Designing a nanobody against a ribbon-helix-helix protein

The residue to get to know first is a glutamate on one of the target's helices, which hydrogen bonds to the backbone of four consecutive CDR2 residues in the starting nanobody. The target is a ribbon-helix-helix domain-containing protein from Pseudomonadota. All structures and binding effects here are computed predictions rather than measurements.

Target sequence: MCKLFIDADPALWQSATHSLRIDGMVTSVRLENYFWQILEEIAQRDGMNTAQMITRLYHESIAAGHDLGNFTSFLRVCALRYQALQLSGDIPTSLEVPIGSLDGEHLVCRQVPSRAKQVH

Starting nanobody: EVQLVESGGGVVQPGGSLRLSCAASGFDFDDYIMYWYRQAAGIERELIASIGAYGSTRYVDSVKGRFTISRDNSENTMYLQMNSLRAEDTGLYYCAAADDSDTDIDEPLYFYWGQGTLVTVSS

Structure prediction before any mutation:
Amino acid sequence: MCKLFIDADPALWQSATHSLRIDGMVTSVRLENYFWQILEEIAQRDGMNTAQMITRLYHESIAAGHDLGNFTSFLRVCALRYQALQLSGDIPTSLEVPIGSLDGEHLVCRQVPSRAKQVH
Amino acid sequence: EVQLVESGGGVVQPGGSLRLSCAASGFDFDDYIMYWYRQAAGIERELIASIGAYGSTRYVDSVKGRFTISRDNSENTMYLQMNSLRAEDTGLYYCAAADDSDTDIDEPLYFYWGQGTLVTVSS
Repeated sequence: MCKLFIDADPALWQSATHSLRIDGMVTSVRLENYFWQILEEIAQRDGMNTAQMITRLYHESIAAGHDLGNFTSFLRVCALRYQALQLSGDIPTSLEVPIGSLDGEHLVCRQVPSRAKQVH
Repeated sequence: EVQLVESGGGVVQPGGSLRLSCAASGFDFDDYIMYWYRQAAGIERELIASIGAYGSTRYVDSVKGRFTISRDNSENTMYLQMNSLRAEDTGLYYCAAADDSDTDIDEPLYFYWGQGTLVTVSS
């Protein structure tokens, strides 16, 4: 048995729900606490709280034409992708560097989807 | 009424340690991001560490590995353990708090501030 995984704090995989009021509508997000901690770290790098960051991602997902029925899964992927980009060196591990200060042409352009049939 | 009260500041020699505390009242401590800021003479107040509502921690590079932020939600108290203190760590240390549940993305976070506690590192 690998104690690295078994002896981890069980609170990490307990779920918490964050209810958001976006444009007068209530949306609920239920994630494991470990993902909340990662999303919280991302938000704080840019001077936001967790609710503000998720609200911004929700609006950006609508603008990109994403299926919001999978928004919770999208957030888990964002948390894991953040860590993968830190590992690859594309995002500095120093938390003094805001995500928004990174060269948006290289990273942010990949995150702005281009849906040809999504018209105004 | 929101109150943040820092304590634990003092005079210490280089290489020494101090533990700062911030006792909070007047808001739901569990829902707040807590911060330590430092202000040296003639310099703007700078963030040095923060701890989020979900427990994520952030440190500026100059204190990373030497300072440890923590919180005890049952006591409504945040802590800063400062080890291996240096002369450049001298300054007024402020506790600050911001609501983690505020969804207004068009406004900067509103911060509540403590009065500060003085840390002096000198031989």

Numbering runs sequentially along each chain, with no antibody scheme. All changes are in the binder, and each variant is built on the current lead.

Variant 1. S56F replaces a CDR2 serine that hydrogen bonds to that glutamate, target Glu40, and rests against Glu41. Predicted binding comes out stronger than for the starting design, making this the current lead. Phe56 keeps the backbone bond and spreads over target Gln37, Glu40, Glu41, Gln44 and Leu95. The added buried surface probably outweighs the lost hydroxyl bond.

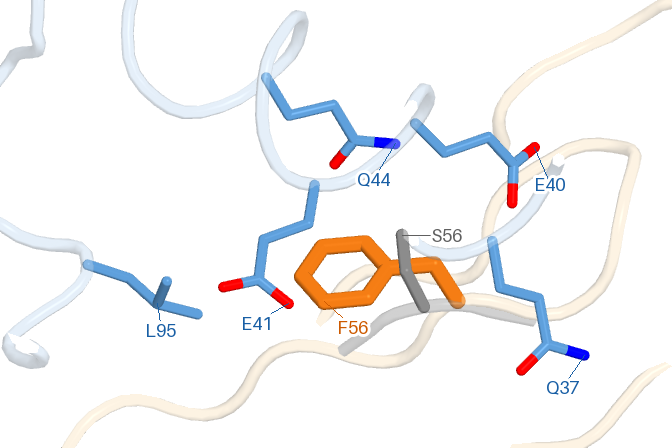
S56F beside target Gln37, Glu40, Glu41, Gln44 and Leu95, with the old side chain gray, the new one orange and target residues blue. The close-ups each come from a single predicted structure, whose polar contacts are dashed; a bond that most other predictions lack is treated as absent in the text.

Variant 2. G52R alters a CDR2 glycine that grazes target Glu40 and Gln44, and D99E lengthens a CDR3 aspartate whose backbone bonds to target Asn49. What follows is a large predicted impairment. The model finds no reliable placement for the binder. Arginine may not fit where glycine sits, but the two effects cannot be separated.

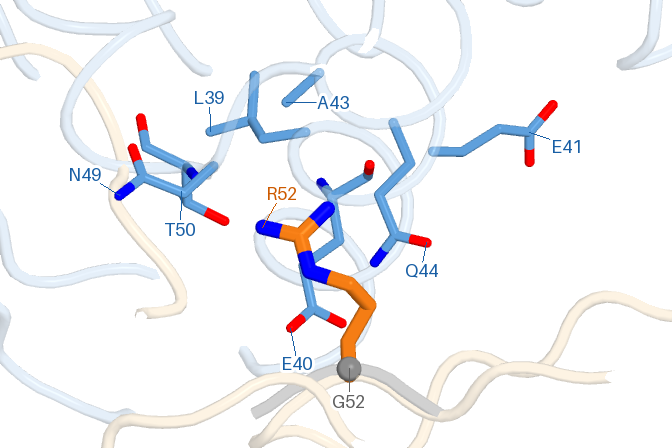
G52R laid onto the earlier design's pose, near target Glu40, Ala43 and Gln44.

Variant 3. Y54R replaces a CDR2 tyrosine that lies against target Ala16, Trp36 and Glu40 and bonds to His18, while S101M replaces a CDR3 serine with only glancing contacts. Together they greatly impair modeled binding. Arg54 still bonds to His18 and adds a salt bridge to Glu40, and Met101 meets target His18, Leu20 and Thr50. However, two CDR3 backbone bonds to target Gln52 disappear, so the new contacts may come at the cost of how the loop sits.

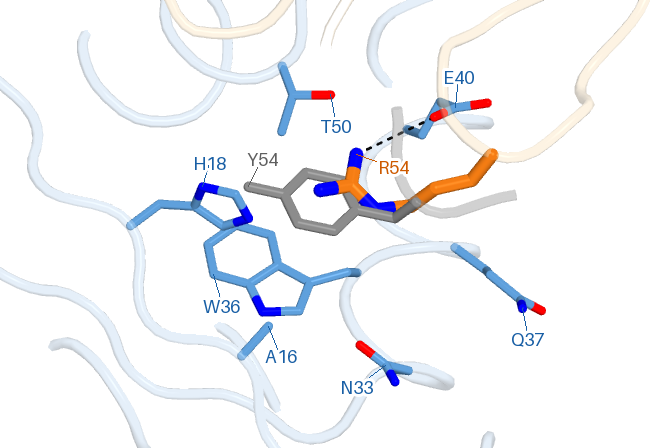
Y54R among target Ala16, His18, Trp36, Gln37 and Glu40.

Variant 4. A53K and G55H enlarge two CDR2 residues whose backbones bond to target Glu40. The pair is predicted to weaken binding sharply. Both bonds survive, but binder Asp100 loses its backbone pairing with target Ala51, and packing on target Gln37 passes from Phe56 to Tyr54. Crowding or strain in the turn is plausible, though these small shifts hardly explain so large a drop.

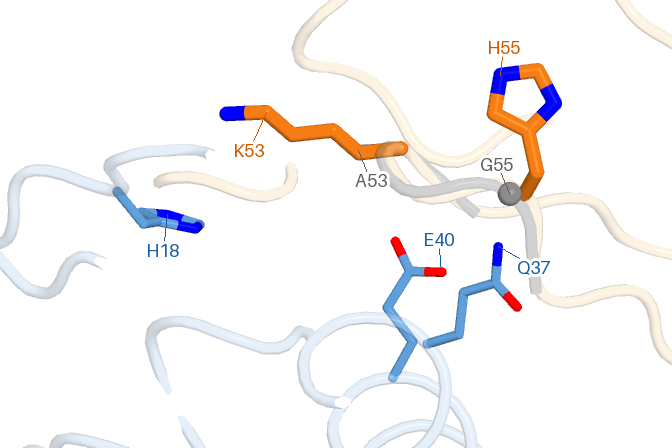
A53K and G55H with target His18, Gln37 and Glu40.

Variant 5. Y54L and F56H replace the CDR2 rings that together cover target Ala16, Trp36, Gln37, Glu40, Glu41, Gln44 and Leu95. The modeled complex is strongly destabilized, with no trustworthy arrangement to inspect. Leucine cannot make tyrosine's bond to target His18, and histidine is smaller and more polar than phenylalanine, so either could contribute.

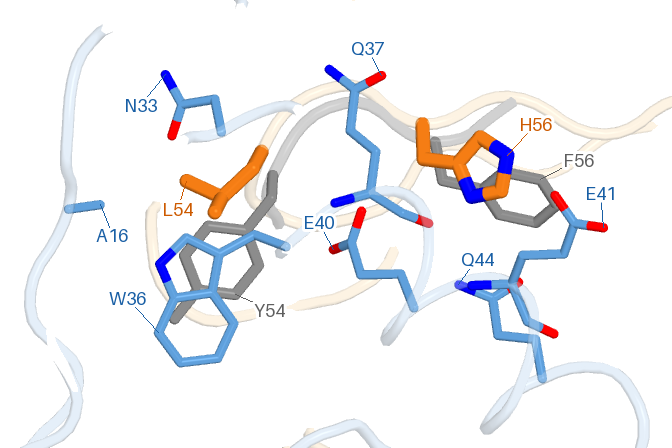
Y54L and F56H laid onto the earlier design's pose, beside target Trp36, Gln37, Glu40 and Gln44.

Variant 6. R58V removes a CDR2 arginine that bonds to the backbones of target Gln44 and Leu95 and leans on Leu95. Predicted binding comes out far weaker than for the current lead, and the binder's position becomes uncertain. Valine has neither the reach nor the side-chain hydrogen bond donors, which suggests that Arg58 is an anchor.

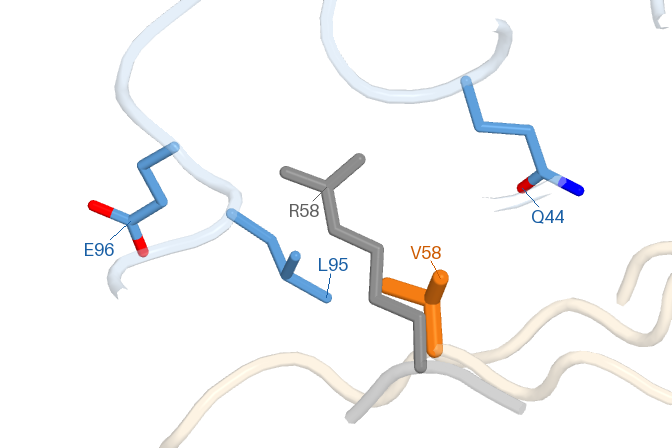
R58V with target Gln44, Leu95 and Glu96.

Variant 7. S50D changes a CDR2 serine bonded to target Gln44, and E107Y changes a CDR3 glutamate whose backbone bonds to target Gln52. The computed result is a severe loss of binding, without dependable contacts to examine. Burying a new charge beside Gln44 could be costly, although the tyrosine may also be responsible.

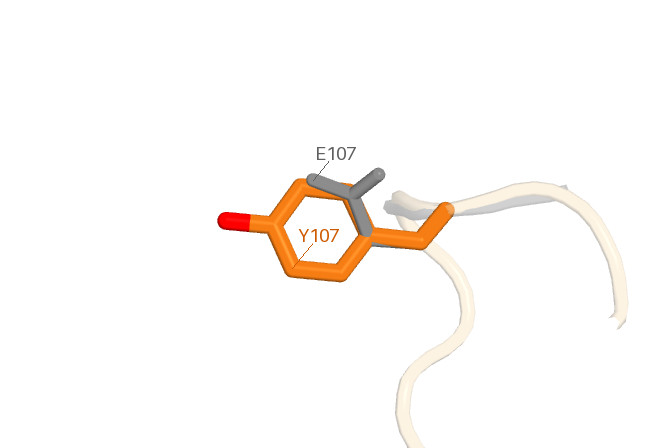
E107Y, with no target residue close enough to be drawn.

Variant 8. L109Q puts an amide in place of a CDR3 leucine resting on target Asn49. The change impairs predicted binding. Gln109 only brushes Asn49, while binder Ile33 and Ile105 lose their packing on target Asn49 and Thr55, respectively. Leucine's nonpolar bulk seems to help seat other residues too.

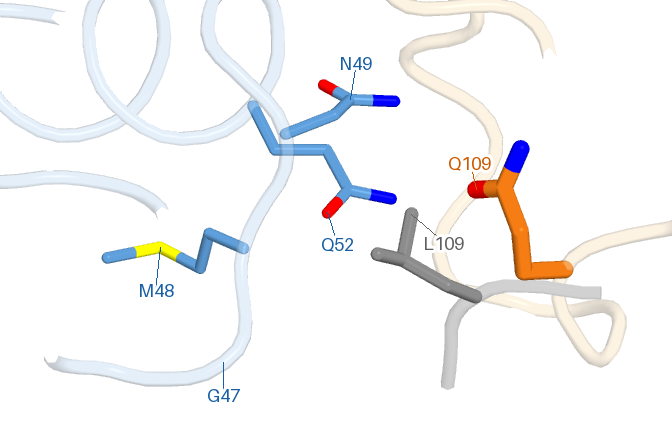
L109Q near target Gly47, Met48, Asn49 and Gln52.

Variant 9. I105Q replaces a CDR3 isoleucine lying on target Gln52 and Thr55, and E107A trims the glutamate whose backbone bonds to Gln52. The pair is predicted to strengthen binding and joins Phe56 in the current lead. Gln105 touches the same two residues, and Ala107 scarcely reaches Gln52, so the contacts do not explain the gain. Removing a charge from a very acidic loop might help.

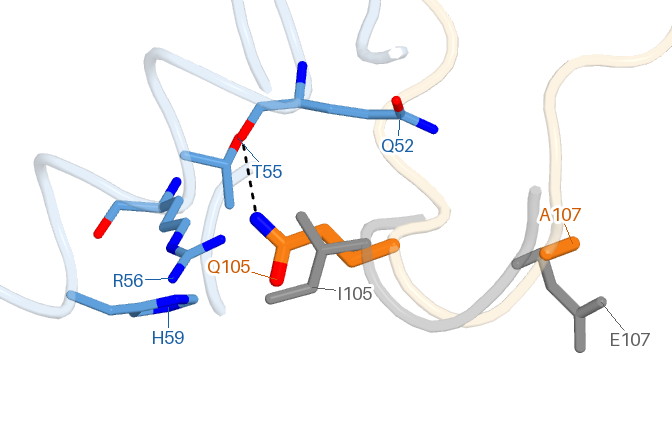
I105Q and E107A with target Gln52, Thr55, Arg56 and His59.

Variant 10. A53V enlarges the alanine whose backbone bonds to target Glu40, while Q105I restores isoleucine against target Gln52 and Thr55. The modeled complex is stabilized, so the current lead now carries A53V, S56F and E107A. Both positions keep their contacts, and binder Ser50 and Arg58 regain hydrogen bonds to target Gln44. Valine may steady CDR2, but the returning isoleucine could also account for the gain.

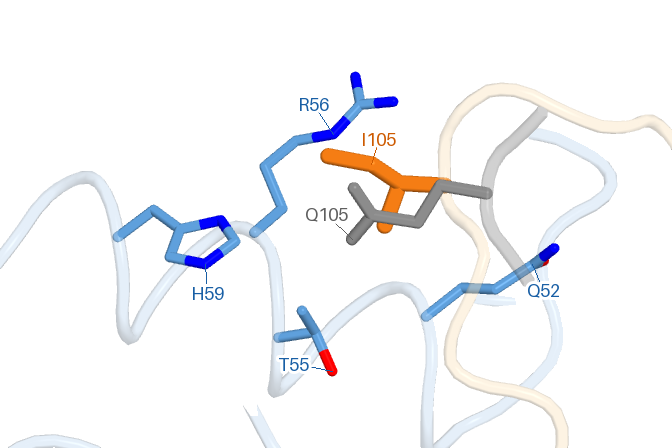
Q105I with target Gln52, Thr55, Arg56 and His59.

Variant 11. F56A removes the ring spanning target Gln37, Glu40, Glu41, Gln44 and Leu95. Computed binding comes out weaker than for the current lead. Ala56 reaches only Gln37 and Glu40, and new framework contacts from Val60 and Asp61 to target Glu96 apparently fail to compensate. As with serine, a small side chain probably leaves too much of this patch uncovered.

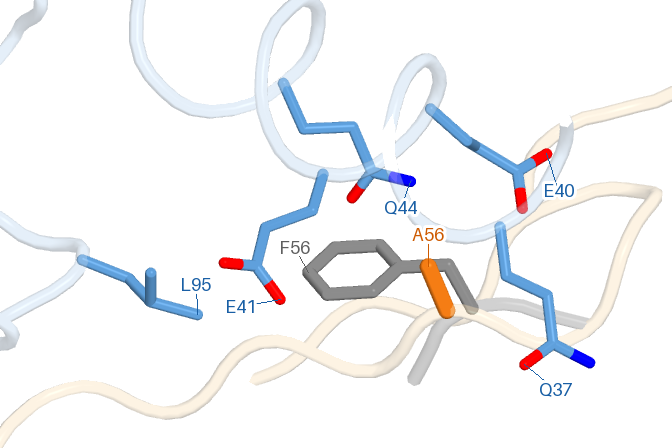
F56A beside target Gln37, Glu40, Glu41, Gln44 and Leu95.

Variant 12. V53L lengthens a residue whose contact is a backbone bond to target Glu40. What follows is impaired binding in the prediction. Leu53 keeps its bond, but binder Gly55 loses its own to Glu40, and Asp100 trades packing on target Thr50 for a backbone bond to Asn49. The longer side chain likely disturbs the turn.

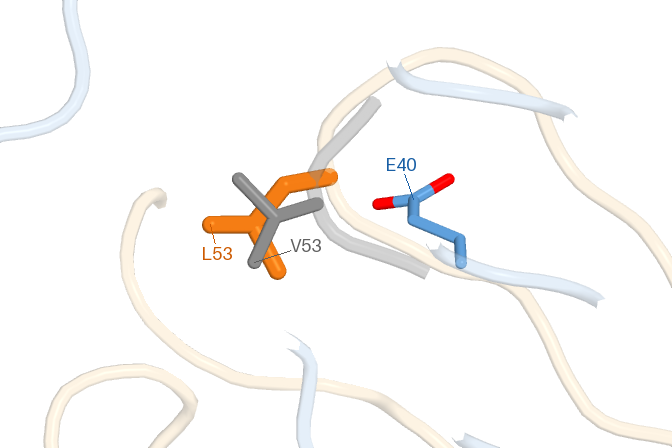
V53L next to target Glu40.

Variant 13. G55Q replaces a glycine bonded to target Glu40, and T103Y replaces a CDR3 threonine that nestles among target Leu20, Ala51 and Thr55 and bonds to the Arg21 backbone. Together they severely impair predicted binding, and no convincing docking emerges. The turn may need glycine's flexibility, the threonine's niche may be too small for tyrosine, or both.

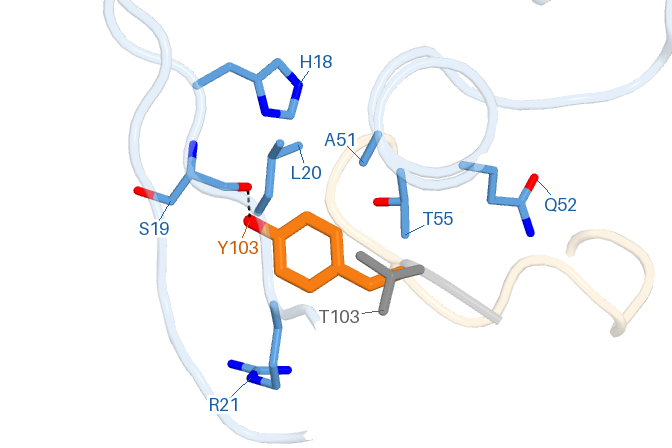
T103Y among target Leu20, Arg21, Ala51 and Thr55.

Variant 14. G52I adds a branched side chain where glycine skims target Glu40 and Gln44, and D102N neutralizes a CDR3 aspartate whose backbone bonds to target Asn49. The pair is predicted to weaken binding greatly, leaving the geometry unresolved. Asparagine could make the same backbone bond, so crowding at position 52 is my suspect, as in variant 2, though neither variant isolates it.

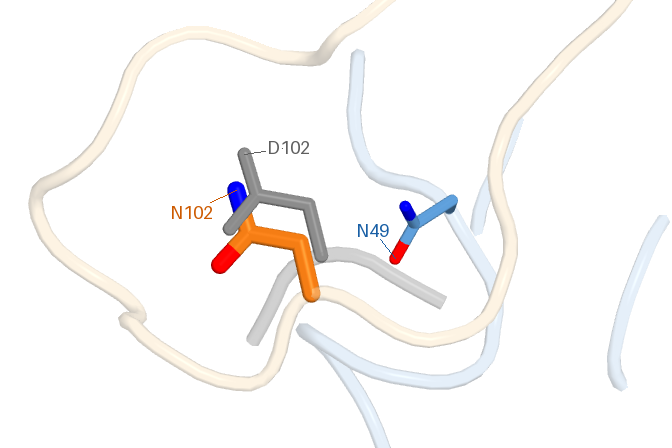
D102N next to target Asn49.

Variant 15. F56Y adds a hydroxyl to the ring between the target's Glu40 helix and Leu95. D100Q replaces a CDR3 aspartate that bonds to target Thr50 and Ala51 while sitting near the like charge of Glu40. The modeled complex is heavily destabilized. Tyr56 loses Leu95, and Gln100 bonds to Asn49 and Thr50 but lets go of the Thr50 and Ala51 backbones. Aspartate's compact network may be worth more than relief from repulsion, though the hydroxyl could hurt too.

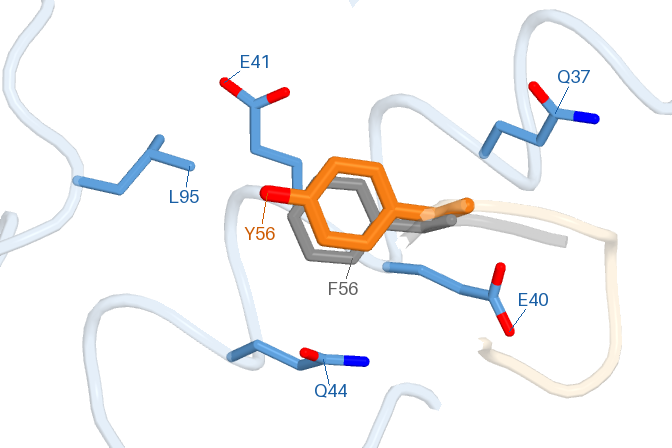
F56Y beside target Gln37, Glu40, Glu41, Gln44 and Leu95.

Variant 16. L109H swaps the leucine against target Asn49 for a polar ring. Predicted binding comes out weaker than for the current lead. His109 makes no lasting target contact, binder Ile33 loses Asn49, and Ser50 loses its bond to target Gln44. Together with L109Q, this suggests a preference for nonpolar packing here.

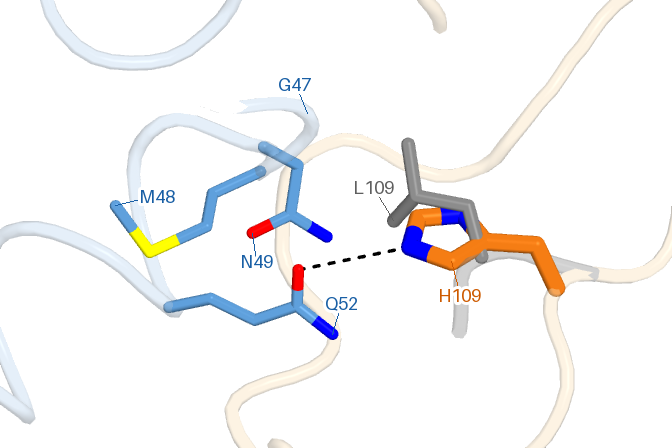
L109H near target Gly47, Met48, Asn49 and Gln52.

The best design in the series is variant 10, carrying A53V, S56F and E107A. Its predicted binding is far better than that of the start, with moderate confidence in the modeled interface.

Final nanobody: EVQLVESGGGVVQPGGSLRLSCAASGFDFDDYIMYWYRQAAGIERELIASIGVYGFTRYVDSVKGRFTISRDNSENTMYLQMNSLRAEDTGLYYCAAADDSDTDIDAPLYFYWGQGTLVTVSS

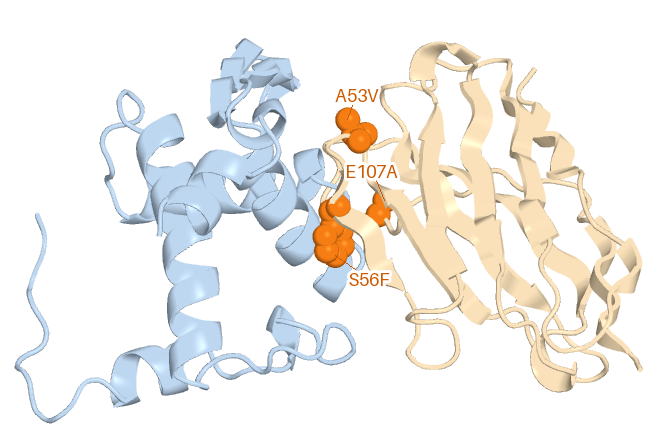
The whole final complex, with the target pale blue, the binder pale orange and side chains that differ from the start as orange spheres.

Against this target, the predictions favor a CDR2 turn that presents its backbone to target Glu40. Around it, they favor Tyr54 against target His18 and Trp36, a broad nonpolar ring at 56 reaching target Leu95, and Arg58 bonding to the target backbone. Valine suits position 53 better than leucine. Ser50, Gly52 and Gly55 look best kept small, although that evidence comes from paired changes.

In CDR3, the favored design holds target Thr50 and Ala51 with Asp100, fits a compact Thr103 beside target Leu20, and rests Ile105 on target Gln52 and Thr55. It has alanine at 107, never tested alone, and a nonpolar Leu109 against target Asn49. The predictions argue against crowding the CDR2 turn, shrinking 56 or 58, making 109 polar, or giving up backbone hydrogen bonds for a better-looking charge pairing.